# A helical minibinder against an Amycolatopsis polyketide cyclase

A tyrosine is the only aromatic residue in this site on the polyketide cyclase from Amycolatopsis. It sits on a strand just past a proline-bearing loop, and shares the site with a leucine-rich helical stretch and a second loop carrying lysine, methionine and alanine.

Target sequence: MRHETIVDIQAGTDAVWPVLRDVADWPDWCETVERVSLLGDGPFGVGARARVKQPKMAELTWEVTELAPDSSFTWRTKGPGYVIEGGHFLTPLADGGTRARLTLDVTGPLAPLLWLLTGSRTRRYVDREGACLKRRCERTP

Starting binder, 63 residues: NEEDEEDEDEEERERRFKKRIAKILTAILLRLYEAAKRSGTLNPKLLKDFEQIYEILVLEIND

Predicted complex (target, then binder):
């Protein structure tokens, strides 16, 4: 089960990446994220974990599985019979902007049931996360 | 227009359907939990799995 959203942001990748990477600040600009708490004291990189609460969703623990500085990160959360993966990919555009691609992937034997019950909500949240990221990065500091 | 109103009604029907499914699954889950408890097969991992599934279902019921 897979969903993605793409937004083109009128800001350079060097301006977008810090906003995206600083996940503990997401609640300040993204209304689909109520709370993010980093677990542990290490840098945000592969193996970093965070608790994330979204409206009408269980609080989930996500672990970073891939991170390319200034470019992308992917994190994953596991439950009984399912794995949810969230991808965040930045590509520079010729005009100096950034294309952000946000992905959602749900796998496992219970993924179809989870998709049936919560899939429309989680797809909407991914779309809004993209829109929120664009608005946040296009504001003049 | 009437098509937009029908779409909104369909969303509400879908939401009610999901709530019914979540209620049925919750009843089944609770029966499985009780059976595991009675048979002495309820270990900490299984308990955590029950709790996680239960939370998902309750959130849908209360949506």
């Amino acid at each position: 089960m897979r969903h993605e959203t793409i937004v083109d942001i009128q800001a350079g990748t060097d301006a977008v990446w810090p906003v995206l990477r600083d996940v503990a600040d997401w609640p300040d600009w993204c209304e689909t994220v109520e709370r993010v708490s980093l677990l542990g004291d290490g840098p945000f990189g592969v193996g970093a974990r965070a608790r994330v609460k979204q409206p009408k969703m269980a609080e989930l623990t996500w672990e970073v599985t891939e991170l390319a500085p200034d470019s992308s990160f992917t994190w994953r959360t596991k439950g009984p019979g399912y794995v949810i993966e969230g991808g965040h990919f930045l590509t520079p555009l010729a005009d100096g902007g950034t294309r952000a691609r946000l992905t959602l992937d749900v796998t496992g034997p219970l993924a179809p049931l989870l998709w049936l019950l919560t899939g429309s909500r989680t797809r909407r949240y991914v779309d809004r996360e993209g829109a929120c990221l664009k608005r946040r990065c296009e504001r003049t500091p | 227009n009437e098509e937009d109103e029908e779409d909104e009604d369909e969303e509400e029907r879908e939401r009610r359907f999901k709530k019914r499914i979540a209620k049925i699954l919750t009843a089944i889950l609770l029966r499985l939990y009780e059976a595991a408890k009675r048979s002495g097969t309820l270990n900490p991992k299984l308990l955590k799995d029950f709790e996680q599934i239960y939370e998902i279902l309750v959130l849908e019921i209360n949506d």

All structures and changes in binding described here were predicted by computer, and none was measured in an experiment.

In the starting model, the binder's first helix lay against target Leu113, Leu117 and Ser120. Its second helix ran from target Pro80 past Tyr82 toward Lys56 and Arg121. Each variant was made by swapping residues in the best binder so far, called the reference, and was compared with it.

## Around target Leu117

The first variant combined K18M and E60Y. Binder Lys18 had rested on target Leu117 and hydrogen-bonded to Ser120, while binder Glu60 had touched target Leu117 and Thr118 and formed a salt bridge with Arg121. Predicted binding was reduced. The binder could not be placed reliably, so there were no new contacts to read. Either the loss of polar partners or the bulk of tyrosine could have been responsible.

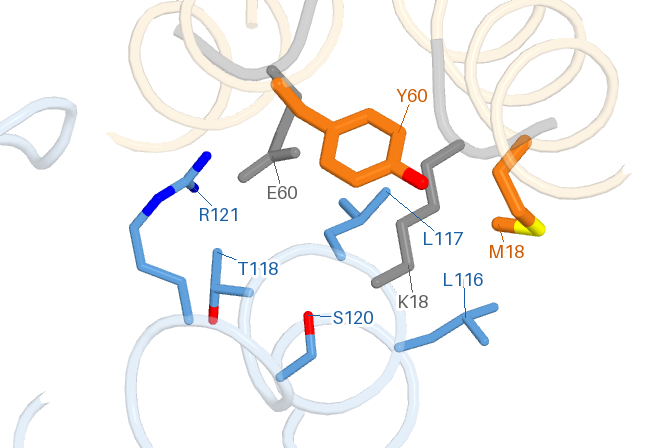
E60Y and K18M beside target Leu116, Leu117, Thr118, Ser120 and Arg121, with old side chains in gray, new ones in orange and target residues in blue. Throughout, dashed lines are the polar contacts of just the one model drawn; the text counts only contacts that most of the models share.

E60V alone replaced the same glutamate, with its contacts to target Leu117, Thr118 and Arg121. Computed binding went up, and this variant became the reference. Val60 kept only the contact with target Leu117. The salt bridge was evidently dispensable, and a compact nonpolar side chain probably suited the neighboring leucine better than a carboxylate did.

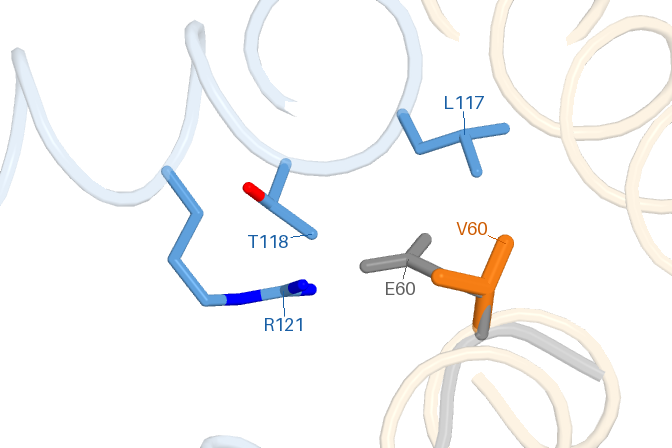
E60V with target Leu117, Thr118 and Arg121.

## The second helix at target Pro80 and Tyr82

D49L changed a binder aspartate that lay against target Pro80. The variant ranked lower. Leu49 only grazed target Leu110, and the whole binder shifted. Binder Glu12 now paired with target Lys56, and binder Glu14 with target Ser120 and Arg124. Meanwhile binder Lys18 lost its hydrogen bond, and binder Ile21 and Leu25 came away from target Leu117 and Leu113. The new polar contacts apparently did not compensate for unseating the first helix.

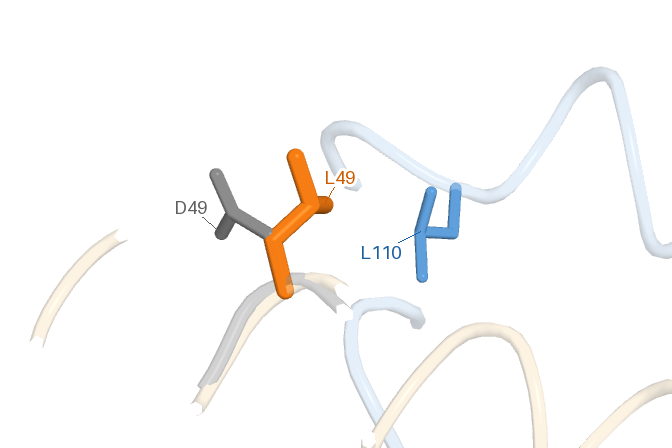
D49L near target Leu110, with the old binder laid onto the new pose.

I56W put a tryptophan where the binder's isoleucine had nestled against target Tyr82 and Leu114. The modelled interaction got weaker. Trp56 retained both partners, reached target Met57, Ala58, Leu60 and Thr118, and hydrogen-bonded to Tyr82. These contacts do not explain the decline, though the large ring may have been awkward to accommodate.

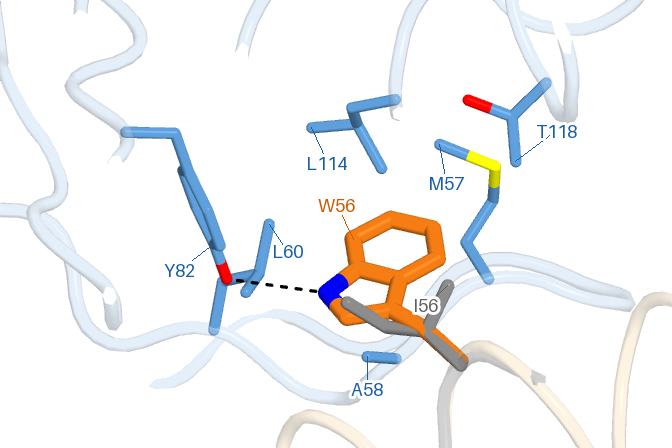
I56W among target Met57, Ala58, Leu60, Tyr82, Leu114 and Thr118.

## The first helix along the target's leucines

I21V shortened a binder side chain that touched target Leu117. Predicted binding was essentially unchanged, and the reference kept its isoleucine. Valine reached the same leucine, suggesting that the extra carbon contributed little.

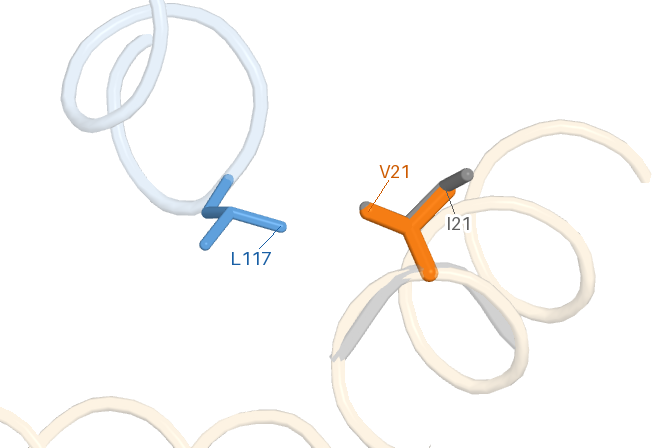
I21V against target Leu117.

The next variant paired L25A with Y33R. Binder Leu25 had leaned on target Leu113, whereas binder Tyr33 had no consistent partner on the target. Predicted binding improved, and both swaps were carried forward. Neither new residue made a lasting target contact, but binder Ile21 now also reached target Leu116. The smaller alanine may have let the helix settle differently, although its effect cannot be separated from that of the arginine.

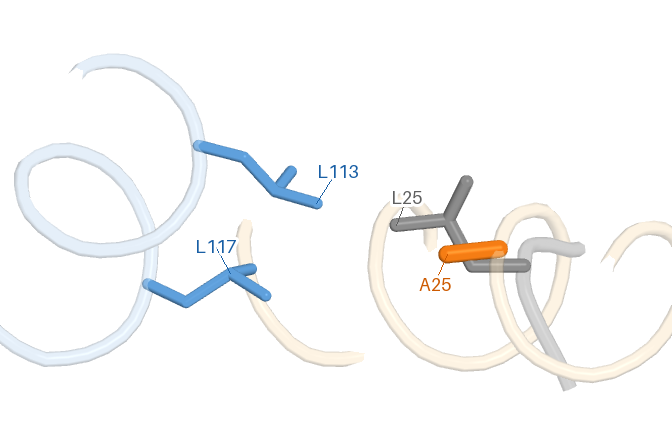
L25A with target Leu113 and Leu117.

K18F and E55G changed one residue in each helix. Binder Lys18 had engaged target Leu117 and Ser120, and binder Glu55 had sat against target Ala58. Computed binding went down sharply, leaving no trustworthy arrangement of the complex. Phenylalanine cannot supply lysine's side-chain hydrogen bond, and glycine tends to destabilize helices, so either swap could have done the damage.

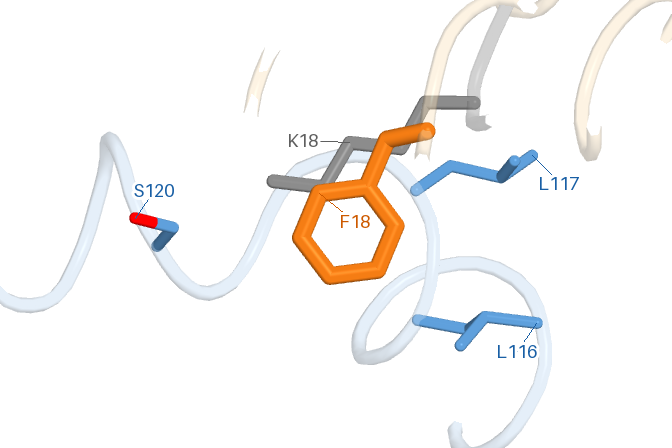
K18F beside target Leu116, Leu117 and Ser120.

I21V was then combined with K23R, K37R and Q52H. Binder Ile21 had touched target Leu116 and Leu117, binder Gln52 had touched target Pro80, and neither lysine had a regular target contact. This variant ranked higher and became the reference, with all its swaps retained. Val21 held both leucines, and the arginines found no steady partner. On the second helix, His52 kept target Pro80 and added packing and a hydrogen bond with Tyr82. That makes the histidine a plausible source of the gain, but it was never tested alone.

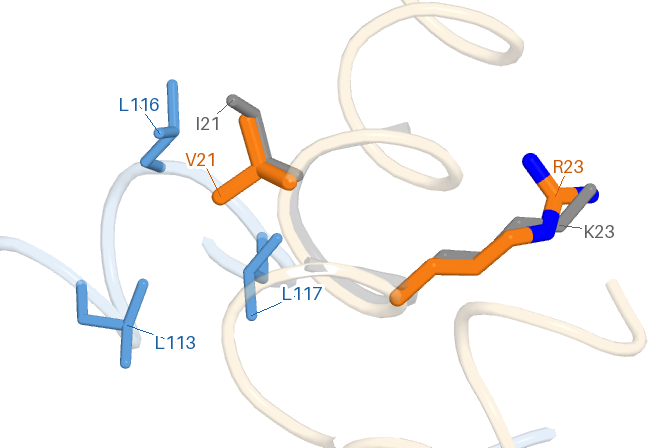
I21V and K23R with target Leu113, Leu116 and Leu117.

A22R replaced a binder alanine that just brushed target Leu117. The modelled interaction became much weaker, and the binder's position was no longer well defined. A long, charged side chain probably did not fit so close to the target's leucines. A residue that makes little contact can still matter by being small.

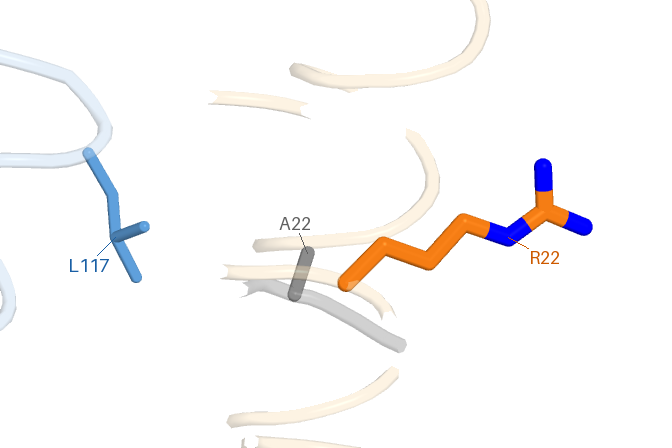
A22R next to target Leu117.

## The contact with target Pro80 and the binder's periphery

H52M and I53N changed neighbors on the second helix. Both old residues had rested on target Pro80, and binder His52 had also packed against and hydrogen-bonded to target Tyr82. Predicted binding was greatly reduced, and no dependable docking emerged. Methionine would be unlikely to preserve the hydrogen bond, and asparagine would put a polar group at a nonpolar contact, but their separate effects are unknown.

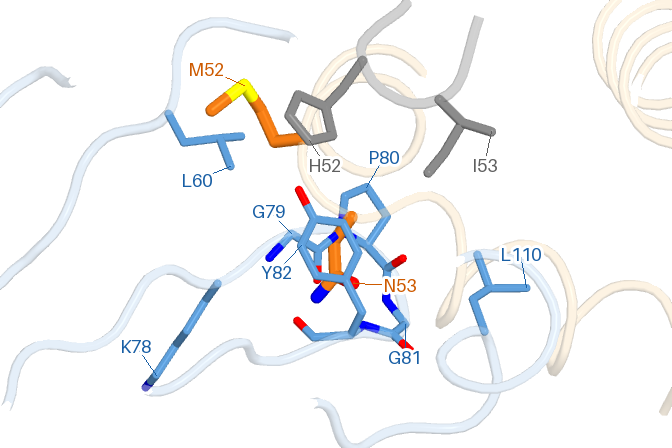
H52M and I53N near target Gly79, Pro80, Gly81 and Tyr82, with the variant laid onto the earlier design's pose.

R20K exchanged one basic residue for another on the first helix, where binder Arg20 had no persistent contact with the target. Computed binding stayed about level, and the swap was not kept. Lysine also stayed out of the interface, consistent with a mild change at a peripheral position.

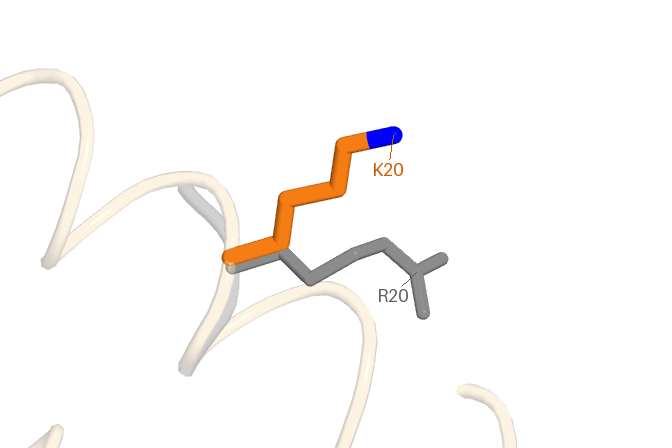
R20K, with no target residue close enough to be drawn.

I53G removed a binder side chain that had lain against target Pro80. This variant ranked below the reference. Gly53 had no stable contact with the target, and the cost probably came from lost packing, a more flexible helix, or both.

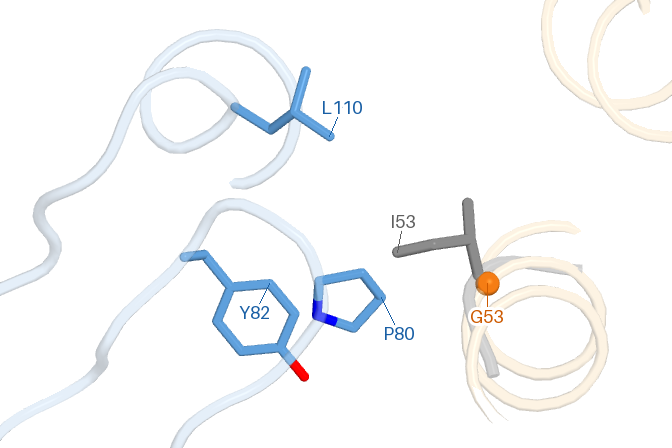
I53G with target Pro80, Tyr82 and Leu110.

## Across both helices and the binder's C terminus

V21Q, D49M, H52L and I56F came together. Binder Val21 had touched target Leu116 and Leu117, binder Asp49 and His52 had shared target Pro80, and binder His52 and Ile56 had shared target Tyr82, with the isoleucine also reaching Leu114. Computed binding fell steeply, and the prediction did not settle on a convincing complex. A polar glutamine facing leucines, the loss of histidine's hydrogen bond and a bulkier residue at binder position 56 were all possible causes.

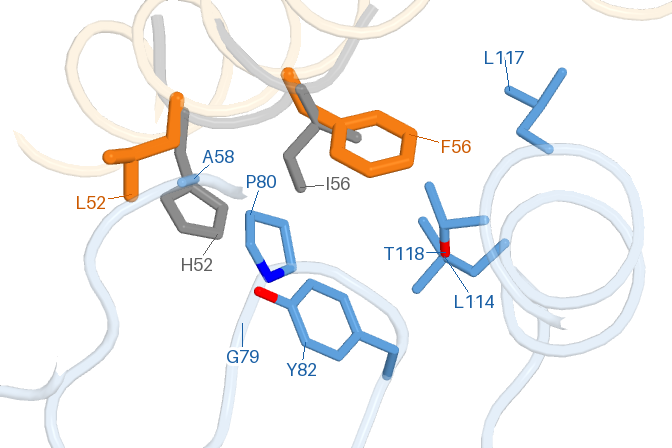
I56F and H52L near target Ala58, Pro80, Tyr82 and Leu114, with the variant laid onto the earlier design's pose.

Another variant carried V21L, E55P, L59I and D63E. Binder Val21 had lain on target Leu116 and Leu117, binder Glu55 on target Ala58, and binder Leu59 on target Met57 and Ala58. The binder's terminal Asp63 had formed salt bridges with target Lys56 and Arg121. The variant ranked far lower, and its placement was too uncertain to assign contacts. Proline is a natural suspect because it interrupts a helix's backbone hydrogen bonds, though the milder swaps cannot be cleared.

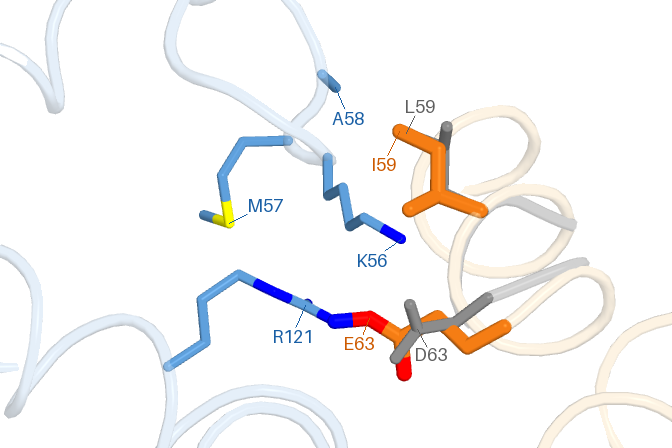
L59I and D63E with target Lys56, Met57, Ala58 and Arg121.

V21A was tried with D49E, I53M and E55R. In the reference, binder Val21 met target Leu116 and Leu117, binder Asp49 and Ile53 met target Pro80, and binder Glu55 met target Ala58. The modelled interaction weakened. Binder Glu49 and Met53 both held target Pro80, the methionine added Tyr82, and binder His52 gained target Gly79. However, Ala21 only skimmed the target's leucines, and binder Arg55 lost its hold on the target. The losses may have outweighed the gains around the proline, but no single swap can be blamed.

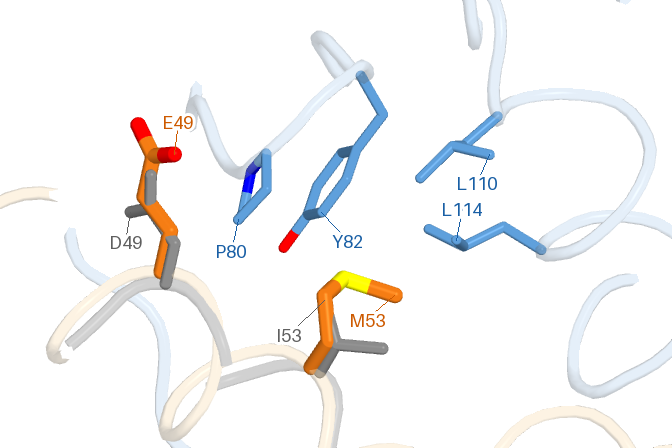
I53M and D49E with target Pro80, Tyr82, Leu110 and Leu114.

L59D and D63E altered the binder's C-terminal end, where Leu59 had covered target Met57 and Ala58 and binder Asp63 had bridged target Lys56 and Arg121. Predicted binding was strongly reduced. Binder Asp59 made no sustained contact, and binder Glu63 paired only with target Arg121. Binder Glu55 also lost target Ala58, and binder Ile56 lost target Tyr82. Placing a charge at a nonpolar contact probably loosened this end of the helix, although the longer terminal acid may have contributed.

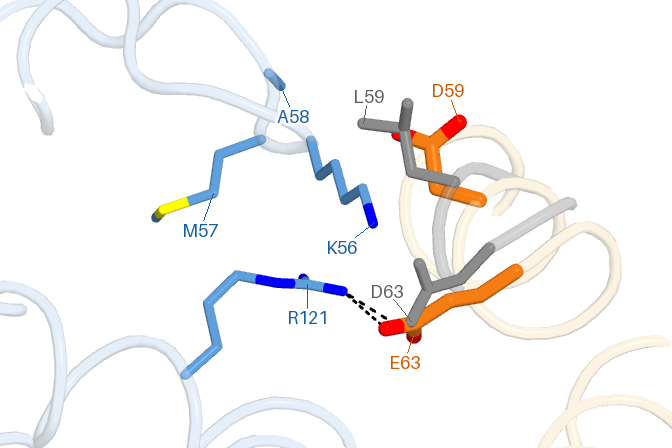
D63E and L59D beside target Lys56, Met57, Ala58 and Arg121.

## The whole interface

The best design was the reference carrying I21V, K23R, L25A, Y33R, K37R, Q52H and E60V. It ranked far higher than the starting binder, and its interface was predicted with confidence.

Final binder: NEEDEEDEDEEERERRFKKRVARIATAILLRLREAARRSGTLNPKLLKDFEHIYEILVLVIND

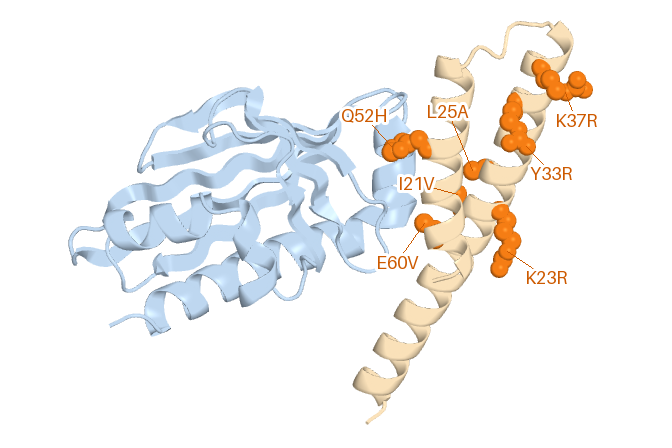
The final complex, with the target in pale blue, the binder in pale orange and side chains that differ from the start as orange spheres.

Along target Leu116 and Leu117, the predictions favored compact nonpolar side chains: valine or isoleucine at binder position 21, alanine at 22 and valine at 60. Binder Phe17 also lay on target Leu116 but was never varied. Binder Lys18 supplied a hydrogen bond to target Ser120 and seems worth keeping, although it was only replaced alongside other swaps.

Around target Pro80 and Tyr82, the favored binder had aspartate at 49, isoleucines at 53 and 56, and a histidine at 52 that could both pack and hydrogen-bond. At its C terminus, Leu59 provided a nonpolar surface for target Met57 and Ala58, and binder Asp63 offered an acid to target Lys56 and Arg121. The support for binder positions 52, 59 and 63 came only from combined swaps.

Single swaps argued against arginine at binder position 22, leucine at 49, glycine at 53 and tryptophan at 56. Combined swaps suggested also avoiding helix breakers at 55 and polar residues at 21, 53 and 59. Overall, the predictions favored intact helices with modestly sized, well-matched side chains, and touching more of the target did not guarantee a higher rank.